# Antibody Fv designs against a DUF4160 domain-containing protein

Target, a DUF4160 domain-containing protein from Bacteroidota: MPTFYVIDGVKIQLFFRDHNPPHFHAEFAEYKALIRIDDRQVLEGKLPKNKQKKILTWAKEHQEELMEIWLELQMTDED

Starting Fv, with its heavy chain (HC) and light chain (LC) each numbered sequentially: VH: QVQLKESGPGLVAPSQSLSITCTVSGFSLTIYAVNWIRQPPGKGLEWLGMIGGAGGTSYNSALKSRLSITKDNSKSQVFLKMNSLQTDDTARYYCAREEEIDENDETIAYWGQGTLVTVSA VL: DIQMTQTTSSLSASLGDRVTISCRASHDINKYVNWYQQKPDGTLKLLIYYASKLYSGVPSRFSGSGSGTDYSLTISNLEQEDVATYFCQQDDILPYTFGGGTKLEIK

Structure prediction before any mutation:
């Protein structure tokens, strides 16, 4: 499970060939959330509020980078 | 103005299913999360679950096996379904909307009036 | 789950009094505590959020304080319209949980 960032103890993960819409996974201790990249809506779960608030702010600032990673991970290994 | 109104069956027999509709106005269900809370007579409040703007749901784990929250954005309606009713499910059921109180921070701020559901043989 | 405890279930006071309602969380909730007023007809209103911030339109005689696990709501200059039940609620983690309520009466 590739972790691309760790922000204030929260692991930010994106998976190969994951389902649409484009999203990332955030994990802090036993808490998990699925967050849509283009508008930061929480699709599933919830982190503790102070962590989630920080991650959503961070994700807005890094939206293009997260989308680039998502798109790369949906590609096959053929090139 | 932001308004929420619950409409339910009033009286339901044990073992049957409860269906309550929350009709909203003054805001879009595609943006704001709606929560369901209940209050047994003379008792405190219990959070049941919520549905977000994107349609993601979260449920109180104590009740998750019996609950379903859905919505119809075009009709401005949120639906609560609860299966296998027992007499201790008798309560006033509320729907409530979150409000953004700070960037990326929401709190339940607008409440419906609640609808009483009595579970009795 | 986080348990929220309001040990005082009912409270009687006089007009003009200052009352304080306590709430304790079973775990640190980082000030993510809200206070709600429930009028006798069952209607609910948000008073205080994030432990101490006054919600828009709420009279300034309501105030909140606390941190960690211990929180309180204070009502100064008690008025007849303050006859209600008051609930604390945490929204730090799911499931959201409420205190048992404190019923305020005017004698």
């Amino acid at each position: 499970m590739p972790t691309f960032y760790v922000i204030d103890g929260v692991k930010i993960q994106l998976f190969f060939r994951d389902h649409n819409p484009p999203h990332f996974h955030a994990e802090f201790a036993e808490y998990k959330a699925l967050i849509r990249i283009d508008d930061r809506q929480v699709l599933e779960g919830k982190l503790p509020k102070n962590k989630q608030k920080k991650i959503l702010t961070w994700a807005k600032e890094h939206q293009e980078e997260l989308m680039e990673i998502w798109l790369e991970l949906q590609m096959t290994d053929e090139d | 103005q932001v308004q929420l109104k619950e409409s339910g069956p009033g009286l339901v027999a044990p073992s049957q299913s409860l269906s309550i509709t929350c009709t909203v106005s003054g805001f879009s269900l595609t943006i704001y999360a709606v929560n369901w809370i209940r209050q047994p007579p003379g008792k405190g409040l219990e959070w049941l679950g919520m549905i977000g703007g994107a349609g993601g749901t979260s449920y109180n784990s104590a009740l998750k096996s019996r609950l379903s929250i859905t919505k119809d954005n075009s009709k401005s309606q949120v639906f609560l379904k609860m299966n296998s009713l027992q007499t201790d499910d008798t309560a006033r059921y509320y729907c409530a909307r979150e409000e953004e109180i700070d960037e990326n921070d929401e709190t339940i701020a607008y409440w419906g009036q609640g609808t009483l559901v009595t579970v009795s043989a | 789950d986080i348990q929220m405890t309001q040990t005082t279930s009912s409270l009687s006071a006089s007009l003009g009094d200052r009352v304080t309602i306590s709430c304790r969380a079973s775990h640190d909730i980082n000030k993510y505590v809200n206070w709600y007023q429930q009028k006798p007809d069952g209607t609910l209103k948000l008073l205080i959020y994030y432990a101490s911030k006054l919600y828009s339109g709420v009279p300034s005689r309501f105030s909140g304080s606390g941190s960690g696990t211990d929180y309180s709501l204070t009502i100064s200059n008690l008025e007849q319209e303050d006859v209600a039940t008051y609930f604390c609620q945490q929204d730090d983690i799911l499931p959201y949980t409420f205190g048992g309520g404190t019923k305020l009466e005017i004698k």

All structures and all gains or losses in binding were computed predictions, and none was checked by experiment.

## The CDR3 loops and their neighbours

Trial 1 changed LC Asp92 to Asn and LC Ile93 to Val. Predicted affinity increased, and the variant became the parent sequence. LC Asn92 kept the hydrogen bonds to the backbone of target Lys49 and added packing against target Pro48. The smaller LC Val93 still lay against target Tyr31 and Pro48. A neutral amide may suit this stretch of backbone better than a charge, although neither edit was tested alone.

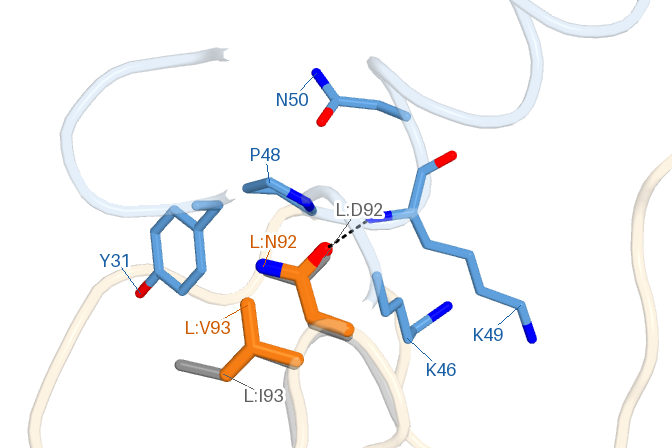
LC Asp92 to Asn and LC Ile93 to Val, with old side chains in gray, new ones in orange, and target residues including Tyr31, Pro48 and Lys49 in blue. Each close-up shows one of several predicted models, with close polar atoms joined by dashes; a bond that most other predictions lack is treated as absent in the text.

Trial 2 paired HC Asn104 to Phe with LC Lys31 to Gly. The variant was about level by the score, so the parent sequence stayed. The asparagine had rested on target Leu56, whereas the ring also covered Lys53, Thr57 and Lys60 along the target helix. LC position 31 had no lasting contact in either form. Broader packing brought no net gain in this combination.

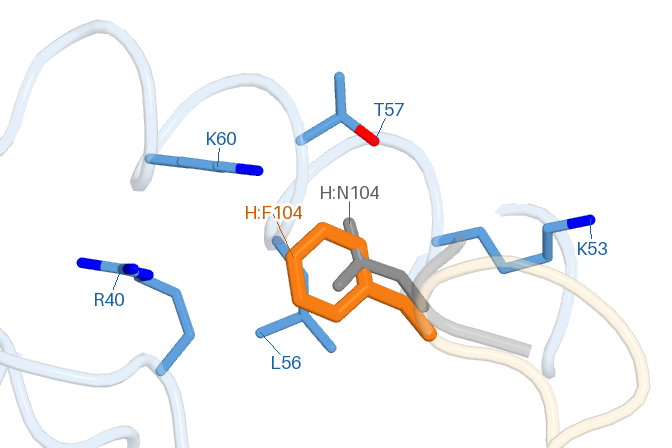
HC Asn104 to Phe, with target Lys53, Leu56, Thr57 and Lys60.

Trial 3 combined HC Gly53 to Arg, HC Asp105 to Gln and LC Leu94 to Asp. It was inferior by the score and was dropped. HC Asp105 had formed salt bridges with target Lys49 and Lys53, but glutamine only grazed Lys53, and the bridge from HC Asp102 to that lysine also disappeared. HC Arg53 packed against target Gln41, which glycine had scarcely reached, and LC Asp94 replaced packing on target Lys46 with a salt bridge. The lost charge pairing at the helix may have outweighed these gains.

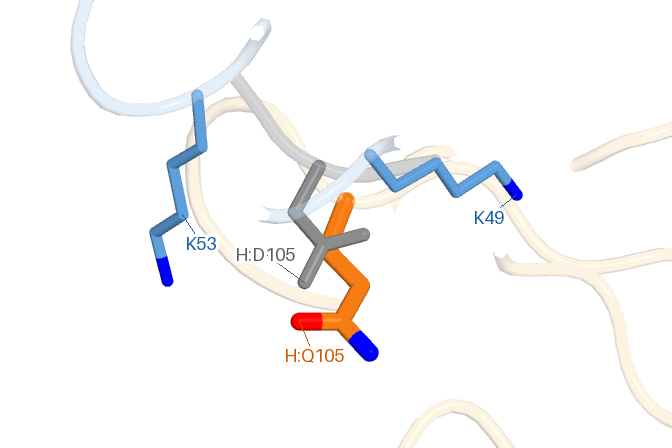
HC Asp105 to Gln, with target Lys49 and Lys53.

## CDR-H2, CDR-H3 and the light-chain rim

Trial 4 introduced HC Gly56 to Asp, HC Glu100 to Lys and LC Asn30 to Asp. By the model, this design was more likely to bind, and it became the parent sequence. Where glycine had only brushed target Leu43, HC Asp56 packed against target Glu44 and hydrogen-bonded to the backbone of target Gly45. LC Asp30 turned a marginal contact with target Asn50 into packing and a hydrogen bond. HC position 100 had no stable partner before or after.

The pose also shifted. HC Ala54 moved from target Gln41 to Glu44, and HC Asp102 lost its bridge to target Lys53, while target Lys46 gained packing from HC Met50 and a salt bridge from HC Glu98. A closer fit along this target loop plausibly contributed, but no single edit could be credited.

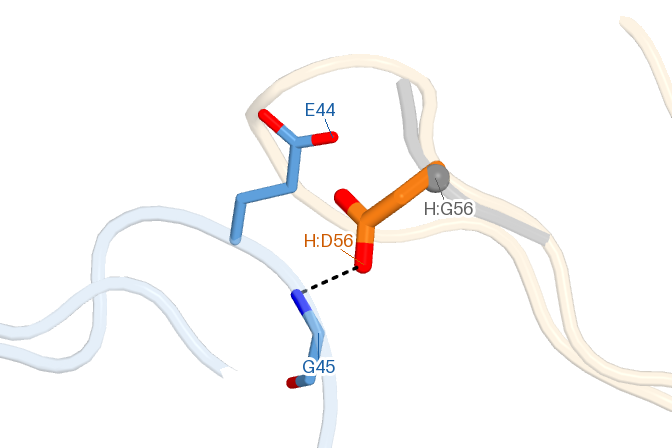
HC Gly56 to Asp, with target Glu44 and Gly45 and the old binder laid onto the new pose.

In trial 5, HC Glu98 to Gly and HC Asn104 to Tyr left predicted affinity essentially unchanged, and neither was kept. Glycine gave up the salt bridge to target Lys46, and HC Asp56 let go of target Glu44 and Gly45. The tyrosine retained contact with target Leu56 and reached Arg40, while HC Asp102 and HC Glu103 gained bridges to target Lys53 and Lys60, respectively. Gains at the helix may have balanced losses at the loop.

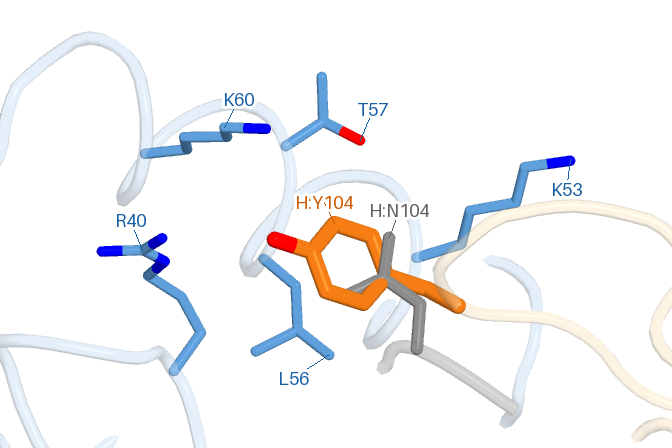
HC Asn104 to Tyr, with target residues including Arg40 and Leu56.

Trial 6 changed HC Asp105 to Gln and LC Tyr50 to His. Predicted affinity decreased sharply, and the parent sequence was retained. Neither new residue held a stable contact, so the salt bridge to target Lys49 and a glancing contact with target Lys53 were gone. Heavy-chain packing on target Glu44 and Lys46 was also lost. Together with trial 3, this suggested that the charge at HC position 105 mattered, without isolating it.

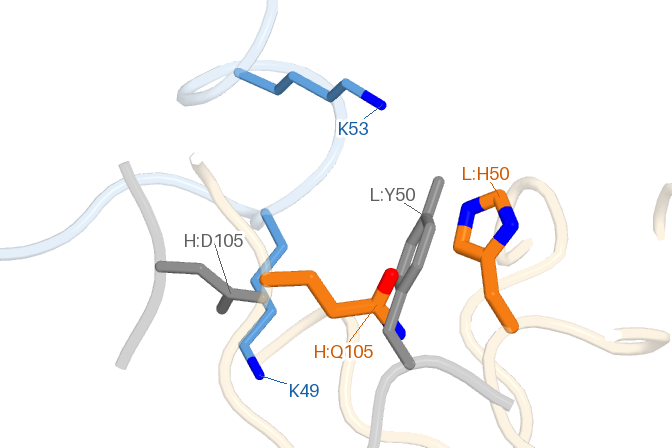
HC Asp105 to Gln and LC Tyr50 to His, with target Lys49 and Lys53.

Trial 7 brought together HC Ala54 to Thr, HC Lys100 to Asn and HC Glu106 to Gln. The result was far inferior by the score and was discarded. Each new side chain added something: threonine a hydrogen bond to target Glu44, asparagine one to target Gln41, and glutamine packing on target Val42. However, the pose shifted, and HC Met50 and HC Glu98 left target Lys46, while HC Asp56 lost its bond to target Gly45. The new contacts apparently could not replace the arrangement reached in trial 4.

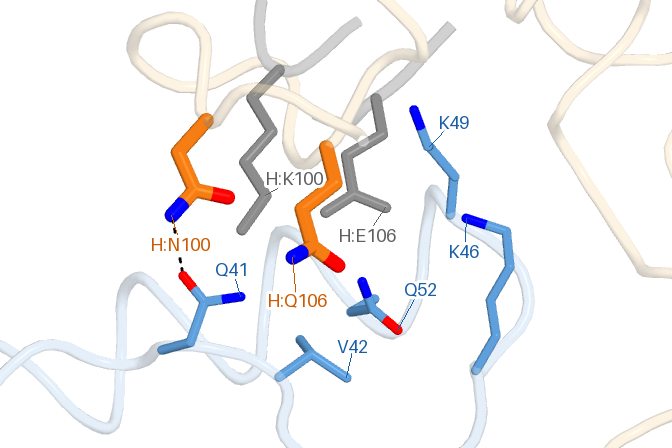
HC Glu106 to Gln and HC Lys100 to Asn, with target residues including Gln41, Val42 and Lys49.

## The target helix from Lys49 to Lys60

Trial 8 tested HC Asn104 to Phe alone. It was superior by the score and entered the parent sequence. Packing extended from target Leu56 to Thr57, and the phenylalanine's backbone hydrogen-bonded to target Gln52. HC Glu103 gained a salt bridge to target Lys60, although HC Asp105 lost its bridge to target Lys49. The ring probably suited the nonpolar surface around target Leu56. That benefit seemed conditional, since aromatic residues here had brought no net gain alongside other edits in trials 2 and 5.

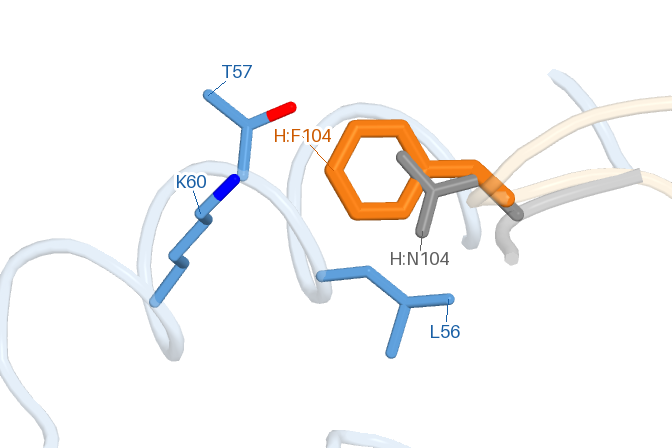
HC Asn104 to Phe, with target Leu56, Thr57 and Lys60.

In trial 9, LC Asp91 to Trp made the design less likely to bind, by the model, and was not kept. Tryptophan still packed against target Lys49 but could not replace the aspartate's salt bridge. CDR-H2 also lost contacts with target Glu44 and Gly45, and new bridges from HC Asp102 and HC Asp105 to target Lys53 did not compensate. This position appeared to need charge more than bulk.

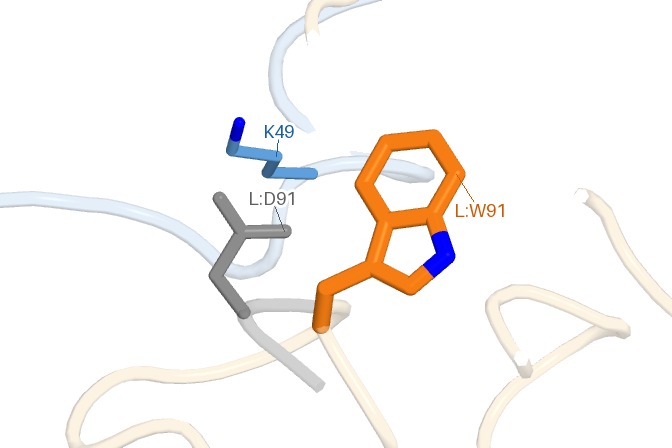
LC Asp91 to Trp, with target Lys49.

## The CDR1 loops and nearby positions

Trial 10 combined HC Ala33 to Gly, HC Ile101 to Val and LC Lys31 to Gly. Predicted affinity increased, and all three edits were carried forward. None of these positions touched the target consistently, before or after, so direct contacts did not explain the result. HC Asp105 regained its salt bridge to target Lys49, perhaps because smaller side chains let the loops settle differently.

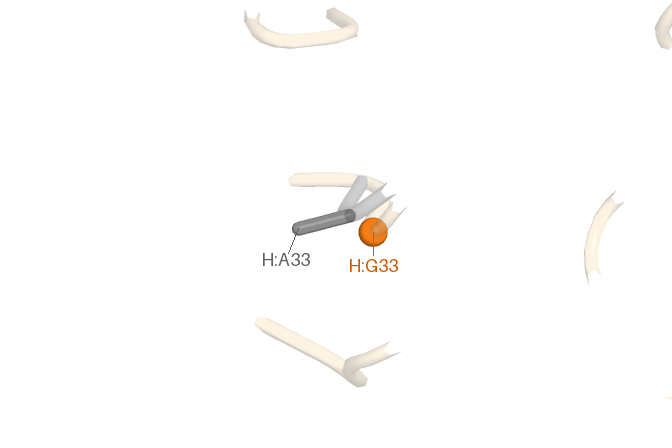
HC Ala33 to Gly, with no target residue near enough to be drawn.

Trial 11 changed HC Thr107 to Val and LC Asp30 to Tyr. The pair was inferior by the score and was set aside. Tyrosine kept the packing on target Asn50 but lost the hydrogen bond, and valine gave up a faint contact with target Lys49. Heavy-chain packing on target Glu44 and Lys46 disappeared as HC Ala54 returned to target Gln41. A short hydrogen-bond acceptor may fit target Asn50 better than a large ring.

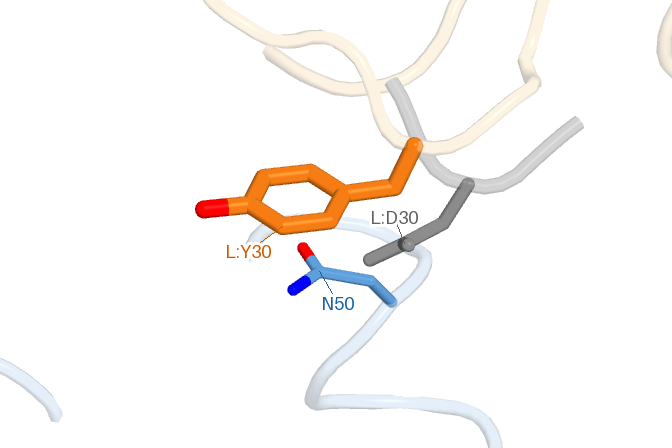
LC Asp30 to Tyr, with target Asn50.

With HC Met50 to Thr and LC Tyr32 to Trp, the trial 12 design was about as likely to bind, by the model, and the parent sequence stood. The shorter threonine hardly reached target Lys46, where methionine had packed. Tryptophan stayed against target Lys49 and Asn50 and added Lys53, but lost the tyrosine's hydrogen bond to the Lys49 backbone. LC Asp30 also lost its bond to target Asn50. Added aromatic surface may have offset these losses.

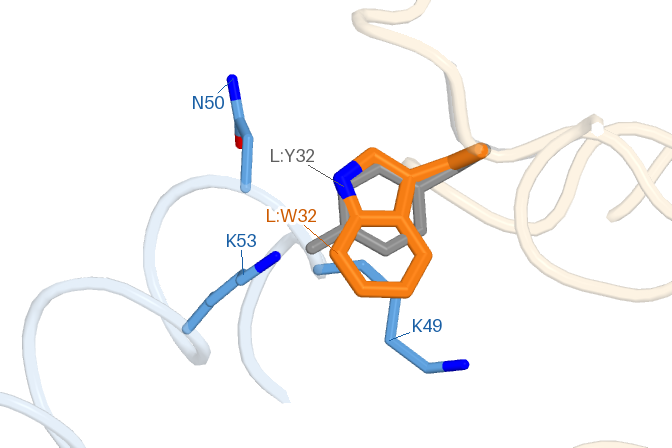
LC Tyr32 to Trp, with target Lys49, Asn50 and Lys53.

Trial 13 paired HC Asp105 to Ala with LC Asp30 to Gln. Predicted affinity fell steeply, and both edits were rejected. In the parent sequence, these aspartates had supplied a salt bridge to target Lys49 and a hydrogen bond to target Asn50. The variant could not be placed reliably on the target, so its contacts were unknown. Removing acids that faced a lysine-rich helix was a plausible cause.

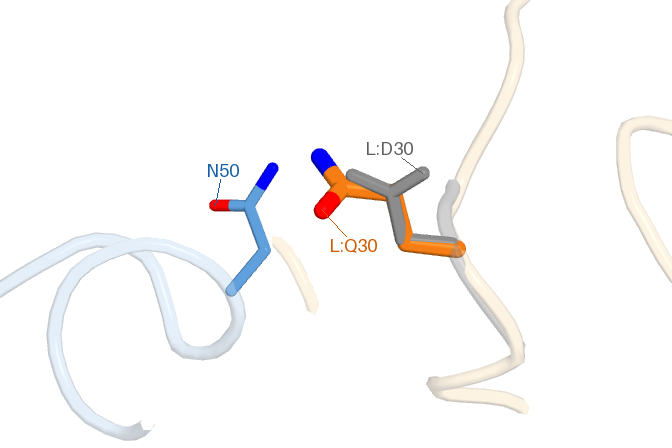
LC Asp30 to Gln, with target Asn50 and the variant laid onto the earlier design's pose.

## The CDR2 loops and the tip of CDR-H3

Trial 14 introduced HC Asp56 to Ile, HC Phe104 to Leu and LC Tyr50 to Val. By the model, this variant was much less likely to bind, and it was dropped. Isoleucine still lay against target Glu44, but its nonpolar side chain could not hydrogen-bond to target Gly45. Leucine packed on target Lys53 instead of Leu56 and Thr57, and valine lost the hydrogen bond that tyrosine had made to target Lys53. The bridge from HC Asp105 to target Lys49 also broke. Any of these losses could have contributed.

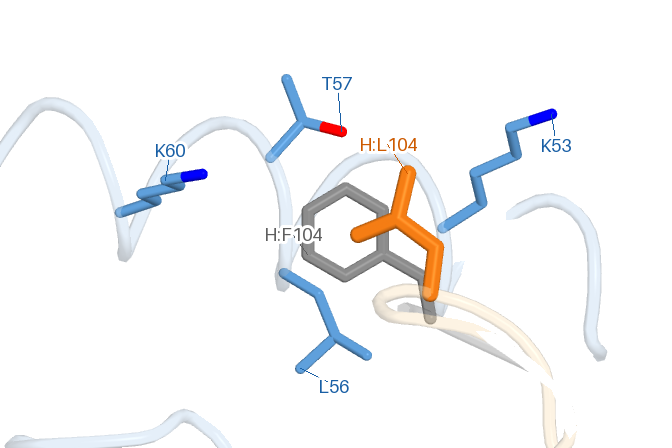
HC Phe104 to Leu, with target Lys53, Leu56, Thr57 and Lys60.

Trial 15 made the single edit HC Glu103 to Thr, which was far inferior by the score and was not adopted. Glutamate had packed against target Lys60 and formed a salt bridge with it, whereas the short, neutral threonine found no steady partner. Heavy-chain packing on target Glu44 and Lys46 was lost too, although HC Asp102 gained a bridge to target Lys53. The glutamate's reach and charge probably helped position the wider interface.

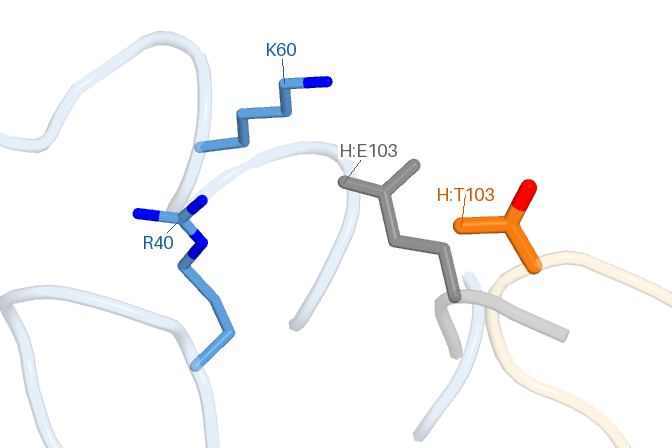
HC Glu103 to Thr, with target Arg40 and Lys60.

## The whole interface

The best design came from trial 10 and also carried the edits of trials 1, 4 and 8. It was far superior to the starting Fv by the score, and its interface was predicted with confidence.

Final sequence: VH: QVQLKESGPGLVAPSQSLSITCTVSGFSLTIYGVNWIRQPPGKGLEWLGMIGGAGDTSYNSALKSRLSITKDNSKSQVFLKMNSLQTDDTARYYCAREEKVDEFDETIAYWGQGTLVTVSA VL: DIQMTQTTSSLSASLGDRVTISCRASHDIDGYVNWYQQKPDGTLKLLIYYASKLYSGVPSRFSGSGSGTDYSLTISNLEQEDVATYFCQQDNVLPYTFGGGTKLEIK

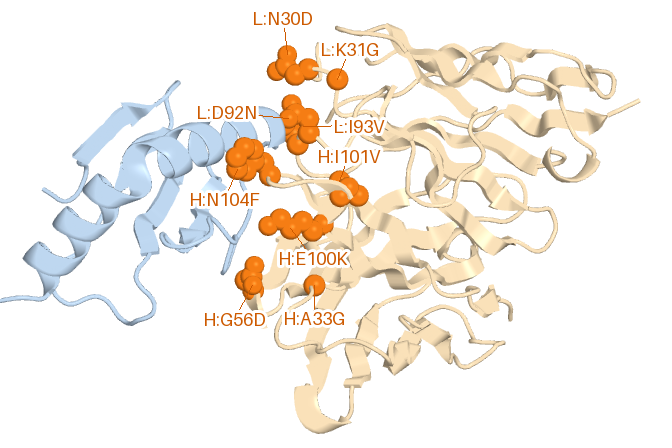
The final complex, with the target in pale blue, the binder in pale orange and side chains that differ from the start as orange spheres.

The predictions favored acidic side chains facing the target's lysines. Single edits supported HC Glu103 against target Lys60 and LC Asp91 against target Lys49. HC Asp105 also paired with target Lys49, and every combination that removed it fared worse. Beside these charges, the predictions favored an aromatic ring, HC Phe104, over target Leu56 and Thr57.

Combined edits gave less direct support to short polar side chains: HC Asp56 at the backbone of target Gly45, LC Asp30 at target Asn50, and LC Asn92 along the backbone of target Lys49 and Asn50. HC Met50 and HC Glu98 held target Lys46, though each was replaced in a paired edit without net cost.

By the model, the changes to avoid were neutralizing the acids facing the helix, putting bulky or nonpolar residues in place of the short hydrogen-bonding ones, and gaining contacts near target Gln41 at the expense of the target loop from Glu44 to Lys46.